# Side-chain replacements at a nanobody interface with a cyanobacterial YlxR protein

The site on this YlxR domain-containing protein from Cyanophyceae posed a mixed chemical problem. Its helices presented a tryptophan and small aliphatic side chains beside lysines, glutamates and amides, so a binder had to cover nonpolar surface while accommodating groups that prefer water. All structures and effects described here were computed, not measured.

Target sequence: MKPNHRRCVSCRKVGPKEAFWRLVRLYPSHQVQLDRGMGRSVYLCPEAECLKVAQKKNRLGRSLKASVSNEIYQTLWQRLATSSPASQYQPNGQEIPNPNRVNSQPPI

Starting nanobody (VHH) sequence: EVQLVESGGGLVQPGRSLTLSCAASGFTISDNYMGWYRQAPGKQRELVAAIFEIFILYADSVKGRFTISRDNAKNSIYLQMNSLRPEDTALYYCAAGTDGSKGLYWGQGTQVTVSS

A model of the two together, with the target as the first chain:
């Protein structure tokens, strides 16, 4: 695998690590958090289908060998809510404004 | 064609109750993420409640007052809102995360106004 490339735990797509959400099981506490920290990590496409599959199959918890809290899933579903679906089909609907769609990094 | 149609919004006094409904078509809700979101003027859209399989989630600001439910036979979700406060005033949206989607599908929204 190329340097700085990662694979989505749900769809197995490979891409630059910046294209994914990162979850990390912190060393040594084994608490799971988003984005930053030292420890075992898993990567996920920032897409509803991939998050749905990961949650249904517990792929994040299985990969991290740790529990993933409901608050983490809440945060990830909230991130999707702030994404504009302008590039996705939304029939007969008014386009939903997305003030955070641009090249911003996740908080913390 | 995926469609989500919210209903049940309105003007109510503080402390009263309201039930929102979201009828879905073009997909089956039982296998998919379904959520209620709200956006007040000048604020970001925020998750209020969600249901996915056995996973049920509430924002801290609504816990104990709001209840999400699902009726698979009617392909609909509901939001029971009790003890309403002026801070609950917002445009409420139904949202779905389905197969093949990158983002969420959205309804048109239903306005809830809590005012004396």
């Amino acid at each position: 695998m190329k340097p700085n490339h990662r694979r989505c735990v749900s769809c197995r797509k490979v891409g630059p690590k910046e294209a994914f959400w990162r979850l990390v099981r912190l060393y040594p506490s084994h608490q799971v958090q988003l984005d930053r920290g030292m420890g075992r990590s898993v990567y996920l496409c920032p897409e509803a289908e991939c998050l749905k599959v990961a949650q249904k199959k517990n792929r994040l918890g299985r990969s991290l060998k740790a529990s993933v809290s409901n608050e983490i899933y809440q945060t990830l579903w909230q991130r999707l809510a702030t994404s504009s679906p302008a590039s996705q089909y939304q029939p007969n609907g008014q386009e939903i404004p997305n003030p955070n769609r641009v090249n911003s990094q996740p908080p913390i | 064609e995926v469609q989500l149609v919210e209903s049940g919004g309105g003007l109510v006094q503080p402390g009263r109750s309201l039930t929102l409904s979201c009828a879905a078509s073009g997909f089956t809700i039982s296998d998919n993420y379904m959520g209620w979101y709200r956006q007040a003027p000048g604020k970001q859209r925020e998750l209020v409640a969600a249901i996915f399989e056995i996973f049920i989630l509430y924002a801290d600001s609504v816990k104990g007052r709001f209840t999400i439910s699902r009726d698979n036979a009617k392909n609909s979700i509901y939001l029971q809102m009790n003890s309403l406060r002026p801070e609950d005033t917002a445009l409420y949206y139904c949202a779905a995360g389905t197969d093949g989607s990158k983002g969420l599908y959205w309804g048109q929204g239903t306005q809830v106004t809590v005012s004396s």

Numbering is sequential along each chain and follows no antibody scheme. Residues belong to the binder unless labelled as the target's. Each design was made from, and compared with, the template, meaning the best design up to that point.

## 1. N32→L, F52→I and G100→A

In the starting template, N32 in CDR1 hydrogen-bonded to target K52, F52 in CDR2 lay against target K52, Q55 and K56, and the G100 backbone in CDR3 bonded to target E49. With these replacements, recognition of the target was predicted to deteriorate.

In a shifted pose, L32 only grazed target K52, I52 exchanged target K56 for W77, and A100 held no lasting contact. The salt bridge from D99 to target K52 also disappeared, so lost polar pairing probably contributed.

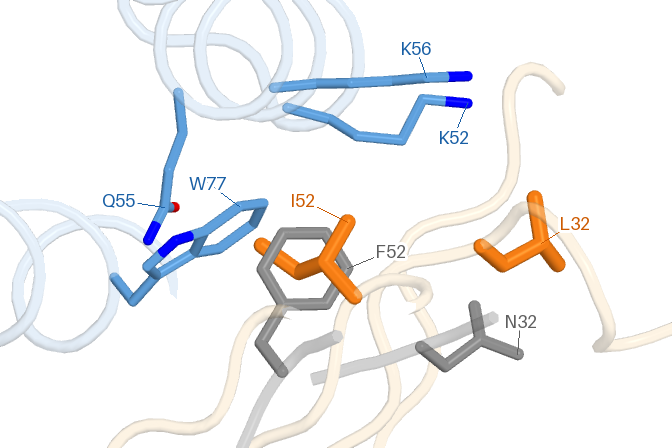
F52→I and N32→L are shown with target K52, Q55, K56 and W77, with old side chains gray, new ones orange and target residues blue. Each close-up shows one of several predicted models, with close polar atoms joined by dashes; a bond that most other predictions lack is treated as absent in the text.

## 2. L57→V and Y105→F

L57 in CDR2 rested on target Q74, while Y105 in CDR3 only brushed target Y89. Taken together, the replacements appeared in the model to disfavor binding strongly.

No reliable pose emerged. Both changes were chemically modest, the loss of a methylene and of a hydroxyl, and the contacts did not explain so large an effect.

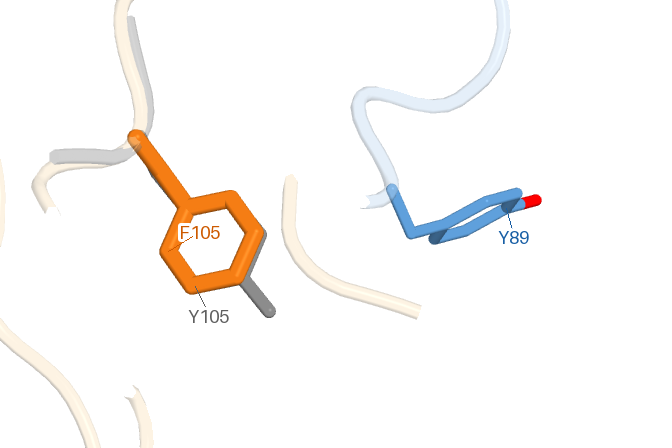
Y105→F is shown near target Y89, overlaid on the template's pose.

## 3. D31→Y, Y33→L and F52→S

In CDR1, the D31 backbone bonded to target K52 and Y33 lay against target W77, while F52 covered target K52, Q55 and K56. Carrying these replacements, the binder was predicted to be greatly impaired relative to the template.

Y31 and L33 kept their predecessors' contacts, but S52 made no stable one, and the shifted pose separated L104 from target W77 and A81. Serine was probably too small and polar to cover the lysines' hydrocarbon stems.

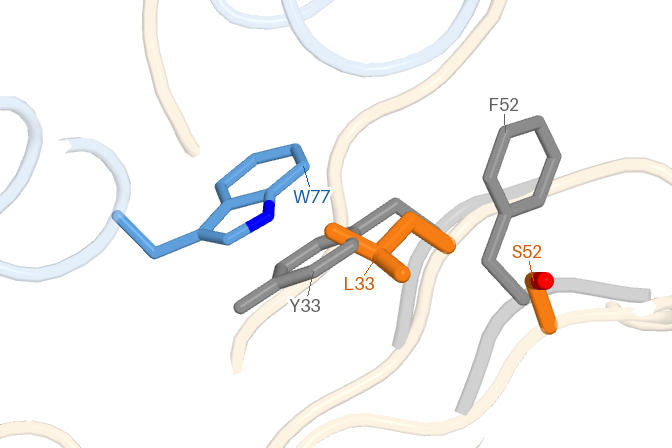
F52→S and Y33→L are shown with target W77, the template overlaid on the new pose.

## 4. D99→H and S101→K

In CDR3, D99 formed a salt bridge with target K52, and S101 paired backbone to backbone with target E49. The replacements made for a much worse predicted binder.

The complex could not be modelled with confidence. Removing the negative charge beside target K52 was a plausible cause, although the lysine at 101 was not tested separately.

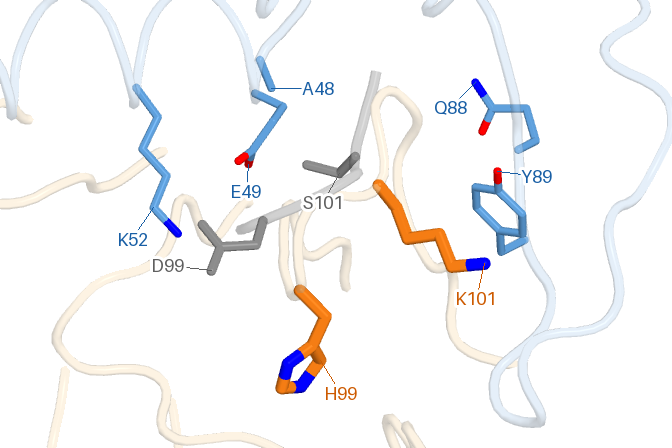
S101→K and D99→H are shown with target A48, E49, K52, Q88 and Y89.

## 5. Y33→I and Y105→H

The binder was changed at Y33, which contacted target W77, and Y105, which skimmed target Y89. What followed for predicted binding was severe impairment.

The binder found no dependable placement. A branched aliphatic side chain may have been a poor substitute for an aromatic ring against tryptophan.

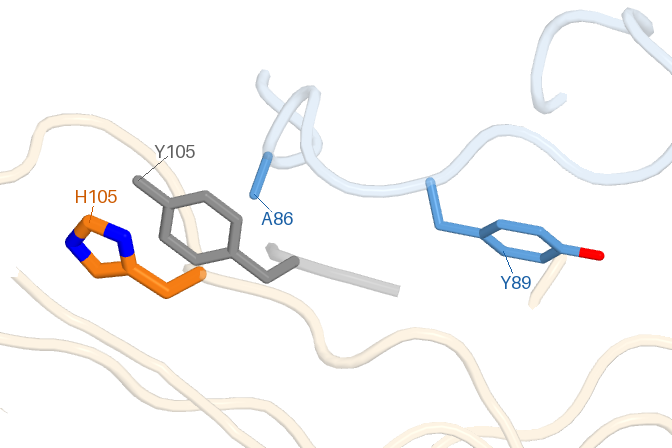
Y105→H is shown with target A86 and Y89.

## 6. Y33→Q and F52→N

Amides replaced the rings of Y33, on target W77, and F52, on target K52, Q55 and K56. Recognition was predicted to deteriorate.

The binder adopted a different pose, in which Q33 touched target M38 and hydrogen-bonded to target R22 and the target G39 backbone. N52 had no consistent partner. The nonpolar surfaces of the rings had probably helped to define the original site.

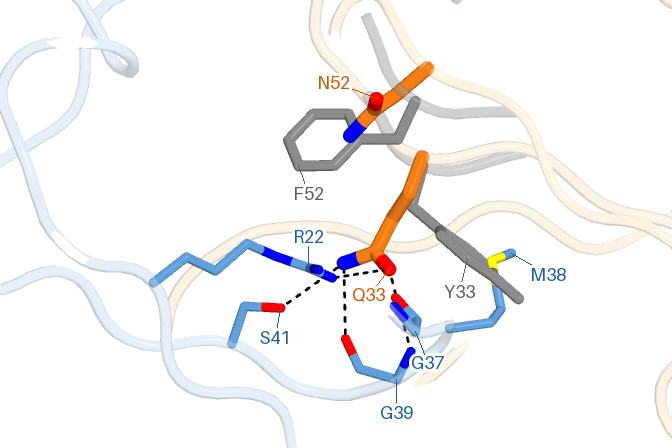
Y33→Q and F52→N are shown with target R22, M38 and G39, the template overlaid on the new pose.

## 7. E53→G and G103→P

E53 in CDR2 formed a salt bridge with target K56, and the G103 backbone in CDR3 bonded to target Q88. As a pair, the replacements appeared to disfavor modelled binding heavily.

No trustworthy pose was obtained. Glycine removed the charge, while proline, which restricts the backbone and lacks an amide hydrogen, may have distorted CDR3.

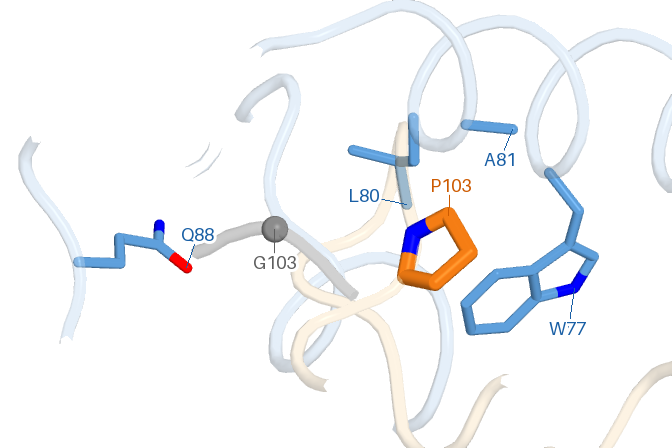
G103→P is shown with target W77, L80, A81 and Q88, overlaid on the template's pose.

## 8. E53→Q, K102→H and L104→F

E53 paired with target K56. In CDR3, K102 touched target E47 and shared a backbone hydrogen bond with target A48, and L104 sat against target W77, L80 and A81. With all three replaced, predicted binding was greatly impaired.

The pose was uncertain, leaving no contacts to show which replacement was responsible.

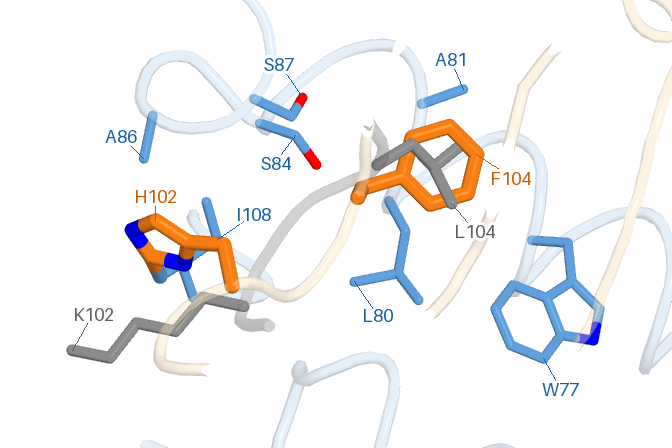
L104→F and K102→H are shown with target residues including W77, L80 and A81.

## 9. D99→N and L104→F

D99 supplied the charge opposite target K52, and L104 occupied the nonpolar patch of target W77, L80 and A81. Against the target, the replacements made for a worse predicted binder.

N99 kept a hydrogen bond to target K52, and F104 reached the same patch. However, the pose moved, and framework Y37 lost its bond to the target W77 backbone. Either the missing charge or the bulkier ring could have been responsible.

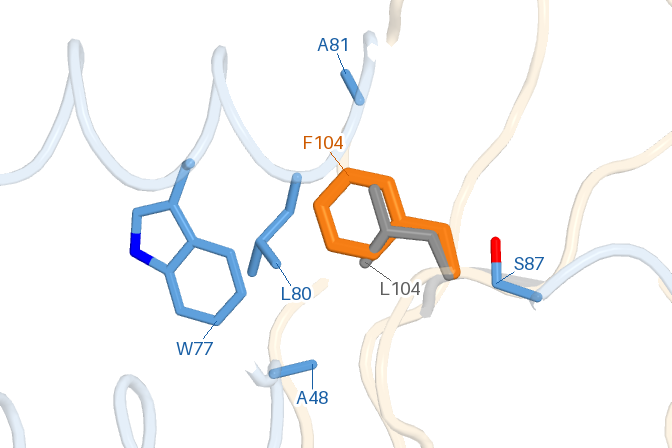
L104→F is shown with target W77, L80 and A81, the template overlaid on the new pose.

## 10. T98→S and Y105→L

CDR3 was changed at T98, in marginal contact with target E49 and K52, and at Y105, at the edge of target Y89. The computed consequence was a large impairment of binding.

No convincing complex resulted. Such light contacts did not account for this, although the original residues may have supported the loop's shape.

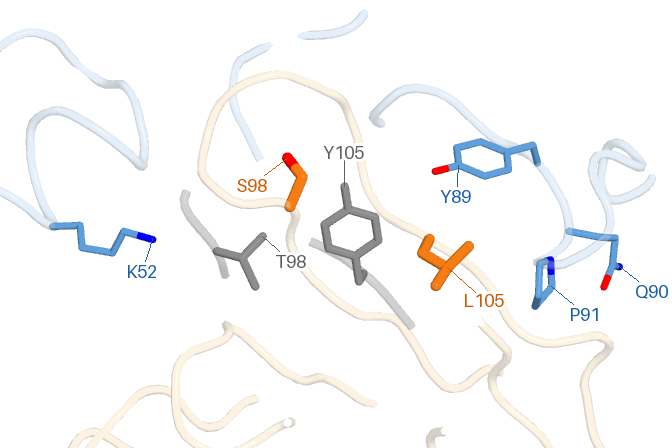
Y105→L and T98→S are shown with target K52, Y89, Q90 and P91.

## 11. D31→E, N32→I and Y33→I

The D31 backbone and N32 both hydrogen-bonded to target K52, and Y33 met target W77. With this stretch replaced, recognition was expected to deteriorate sharply.

The pose remained unresolved. Isoleucine offers neither side-chain hydrogen bonding nor an aromatic face, which may have loosened adjacent CDR1 contacts at once.

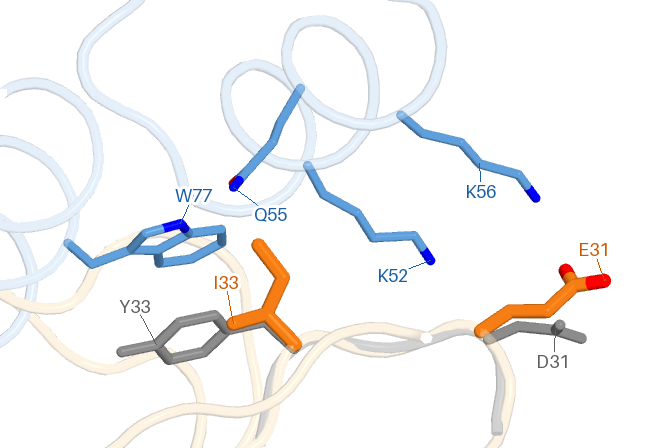
Y33→I and D31→E are shown with target K52, Q55, K56 and W77, overlaid on the template's pose.

## 12. E53→D and G103→E

E53 paired with target K56, and G103 bonded through its backbone to target Q88. Taken together, the replacements appeared to disfavor predicted binding strongly.

The binder could not be placed reliably. Aspartate preserved the charge, so the loss of a flexible glycine, shared with design 7, seemed the likelier cause.

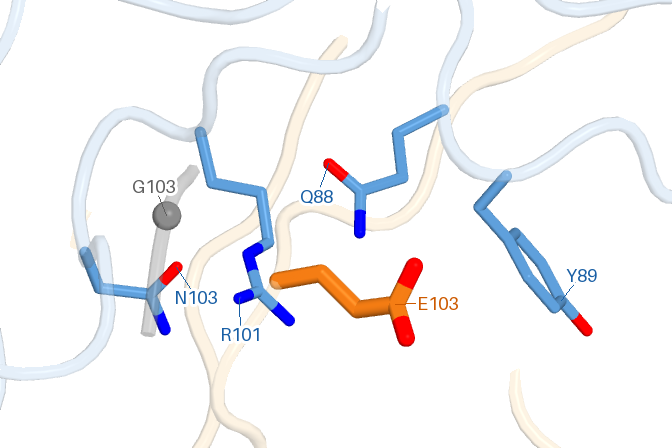
G103→E is shown with target Q88, Y89, R101 and N103.

## 13. D99→F and G100→H

D99 engaged target K52, and the G100 backbone engaged target E49. Carrying rings at both positions, the binder was greatly impaired in computed binding.

The pose shifted, F99 found no stable partner, and H100 scarcely reached target E49. Bulky rings seemed poorly suited to a charged surface previously met by a carboxylate and a closely approaching backbone.

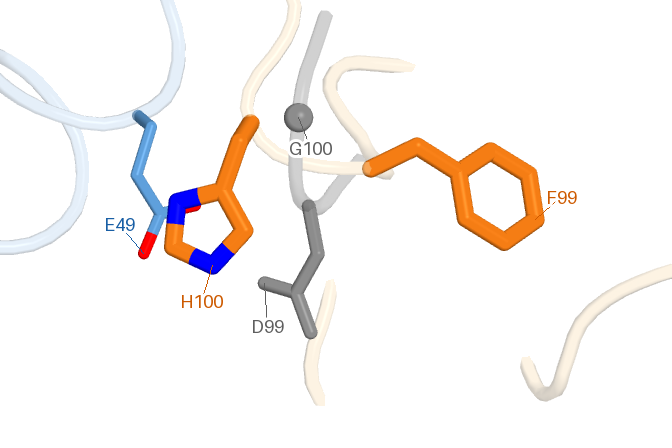
D99→F and G100→H are shown with target E49, the template overlaid on the new pose.

## 14. F52→T and L104→W

F52 covered target K52, Q55 and K56, and L104 covered target W77, L80 and A81. The replacements made for a far worse binder in the prediction.

No pose was well supported. Threonine may have provided too little nonpolar surface, and tryptophan too much bulk for the space leucine occupied.

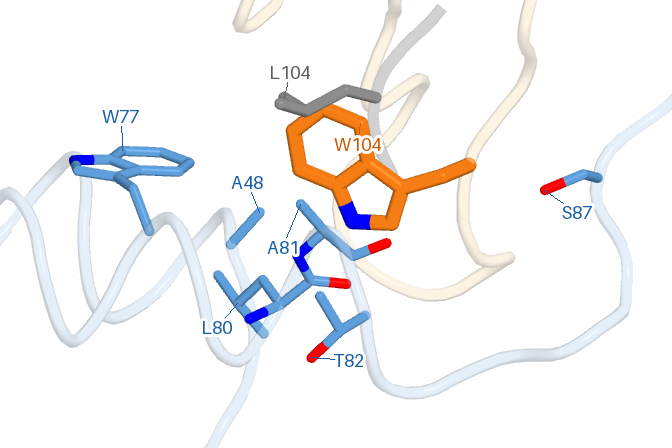
L104→W is shown with target residues including W77, L80 and A81.

## 15. E53→N and G97→V

The binder was changed at E53, salt-bridged to target K56, and at G97 in CDR3, which barely reached target A48, K52 and W77. What followed for predicted binding was enhancement, and this design became the template.

In a shifted pose, V97 rested against all three of those residues, and the Y58 backbone bonded to target Q74. N53 had no steady partner. Filling the space beside target W77 probably outweighed the lost salt bridge, although neither replacement was isolated.

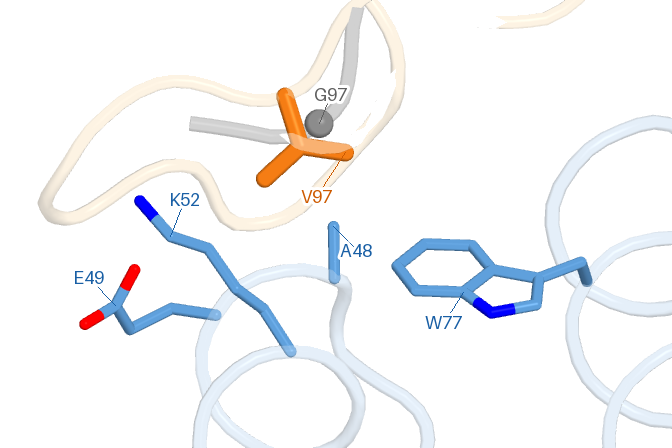
G97→V is shown with target A48, E49, K52 and W77.

## 16. I54→D and V97→A

I54 in CDR2 had no persistent target contact, whereas V97 touched target A48, K52 and W77. With both replaced, recognition was predicted to improve, and both replacements were carried forward.

A97 retained only target W77, D54 gained no stable contact, and the shifted pose lost several hydrogen bonds. The contacts did not explain the gain. Alanine may have fitted with less strain, or aspartate may have complemented the target's lysines at a distance.

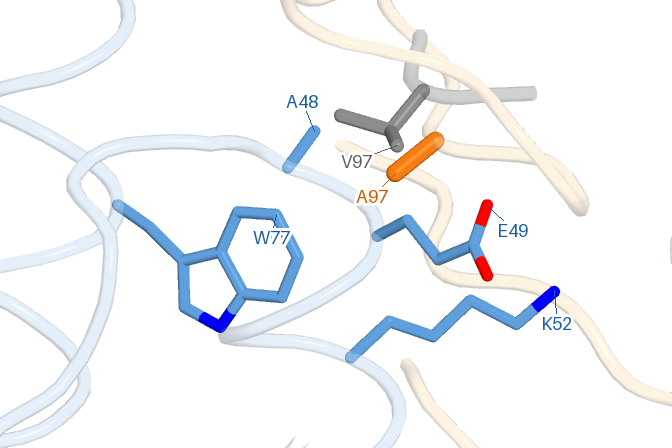
V97→A is shown with target A48, E49, K52 and W77.

## 17. F52→L, N53→D and F55→T

In the template's CDR2, F52 lay on target K52, Q55 and K56, N53 grazed target K56, and F55 touched target Q55. Carrying these replacements, the binder was improved in predicted binding and became the template.

L52 kept the same partners, D53 restored a salt bridge to target K56, and T55 only skimmed target Q55 and N70. As the pose adjusted, L57 reached target Y73, and the D31 and Y58 backbones bonded to target K56 and Q74, respectively. Smaller side chains and the restored charge may together have seated CDR2 more closely.

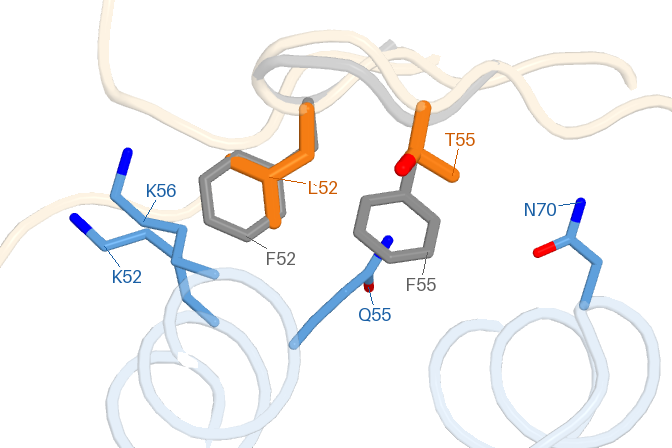
F52→L and F55→T are shown with target K52, Q55, K56 and N70, the previous template overlaid on the new pose.

## 18. I29→V, L52→F and T55→F

I29 in CDR1 made no regular target contact, L52 covered target K52, Q55 and K56, and T55 lightly touched target Q55 and N70. As a group, the replacements appeared to disfavor modelled binding, and the template was kept.

V29 remained unengaged, F52 kept leucine's partners, and F55 lay against target Q55, N70 and Y73. However, the D31 backbone bond and D53 packing at target K56 were lost, as was the contact of L57 with target Y73. The rings probably displaced useful neighboring contacts.

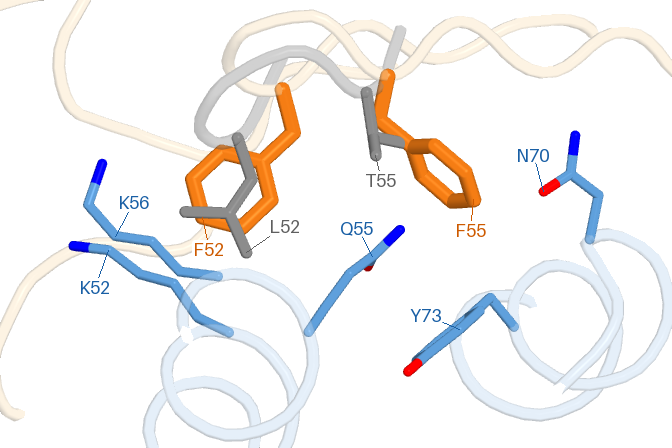
L52→F and T55→F are shown with target K52, Q55, K56, N70 and Y73.

## 19. D31→G, Y33→A and L57→V

The D31 backbone bonded to target K56, Y33 contacted target W77, and L57 spanned target N70, Y73 and Q74. The replacements made for a worse predicted binder and were not retained.

G31 only brushed the target lysines, A33 still met target W77, and V57 reached target N70 alone. The Y58 backbone also lost its bond to target Q74. The shorter side chains probably covered the helices less completely.

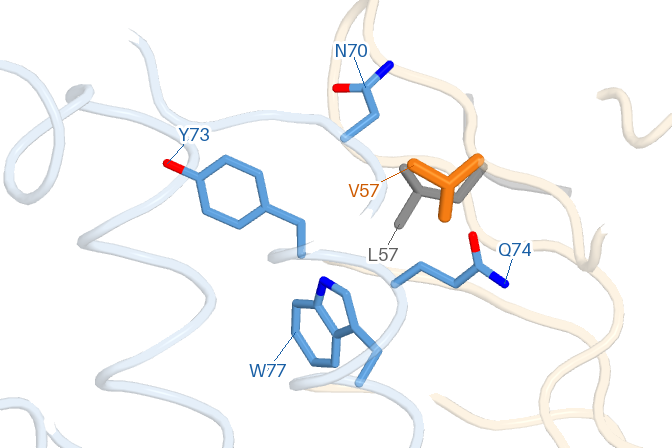
L57→V is shown with target N70, Y73, Q74 and W77.

## The resulting design and the site's preferences

Design 17 was the best overall and was predicted to bind far better than the start, from which it differed by F52→L, E53→D, I54→D, F55→T and G97→A.

Final sequence: EVQLVESGGGLVQPGRSLTLSCAASGFTISDNYMGWYRQAPGKQRELVAAILDDTILYADSVKGRFTISRDNAKNSIYLQMNSLRPEDTALYYCAAATDGSKGLYWGQGTQVTVSS

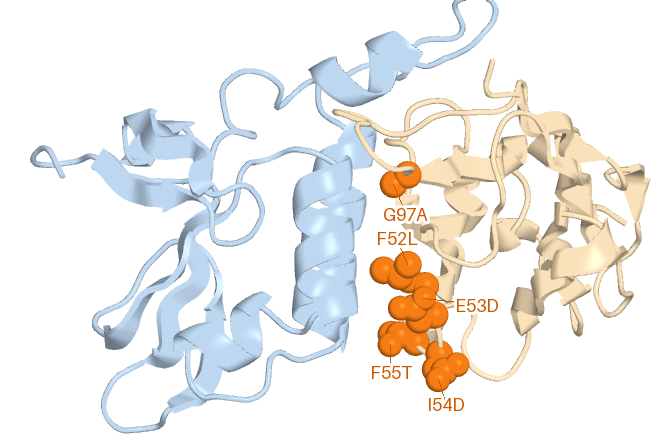
The final complex is shown with the target pale blue, the binder pale orange and side chains differing from the start as orange spheres.

Because replacements always came in groups, preferences at single positions remained inferences. Around target W77, the predictions favored aromatic Y33, a small nonpolar residue at 97 and leucine at 104. Framework Y37, R45, L47 and W106, never varied, contacted the same target helix, and L57 extended the coverage to target N70, Y73 and Q74.

At target K52 and K56, the predictions favored meeting both parts of each lysine, with leucine at 52 for the hydrocarbon stems, and D99, D53 and hydrogen-bonding N32 for the charged tips. The acid at 53 was dispensable in one improved design, whereas every design lacking D99 fared worse. Aspartate at 54 and threonine at 55 accompanied gains despite little direct contact.

The predictions disfavored designs with small polar residues at 52, aromatic rings at 104, valine at 57, or any tested replacement of Y33 or Y105. They also favored keeping G100 and G103, probably because these glycines let the CDR3 backbone lie close enough to hydrogen-bond with the target.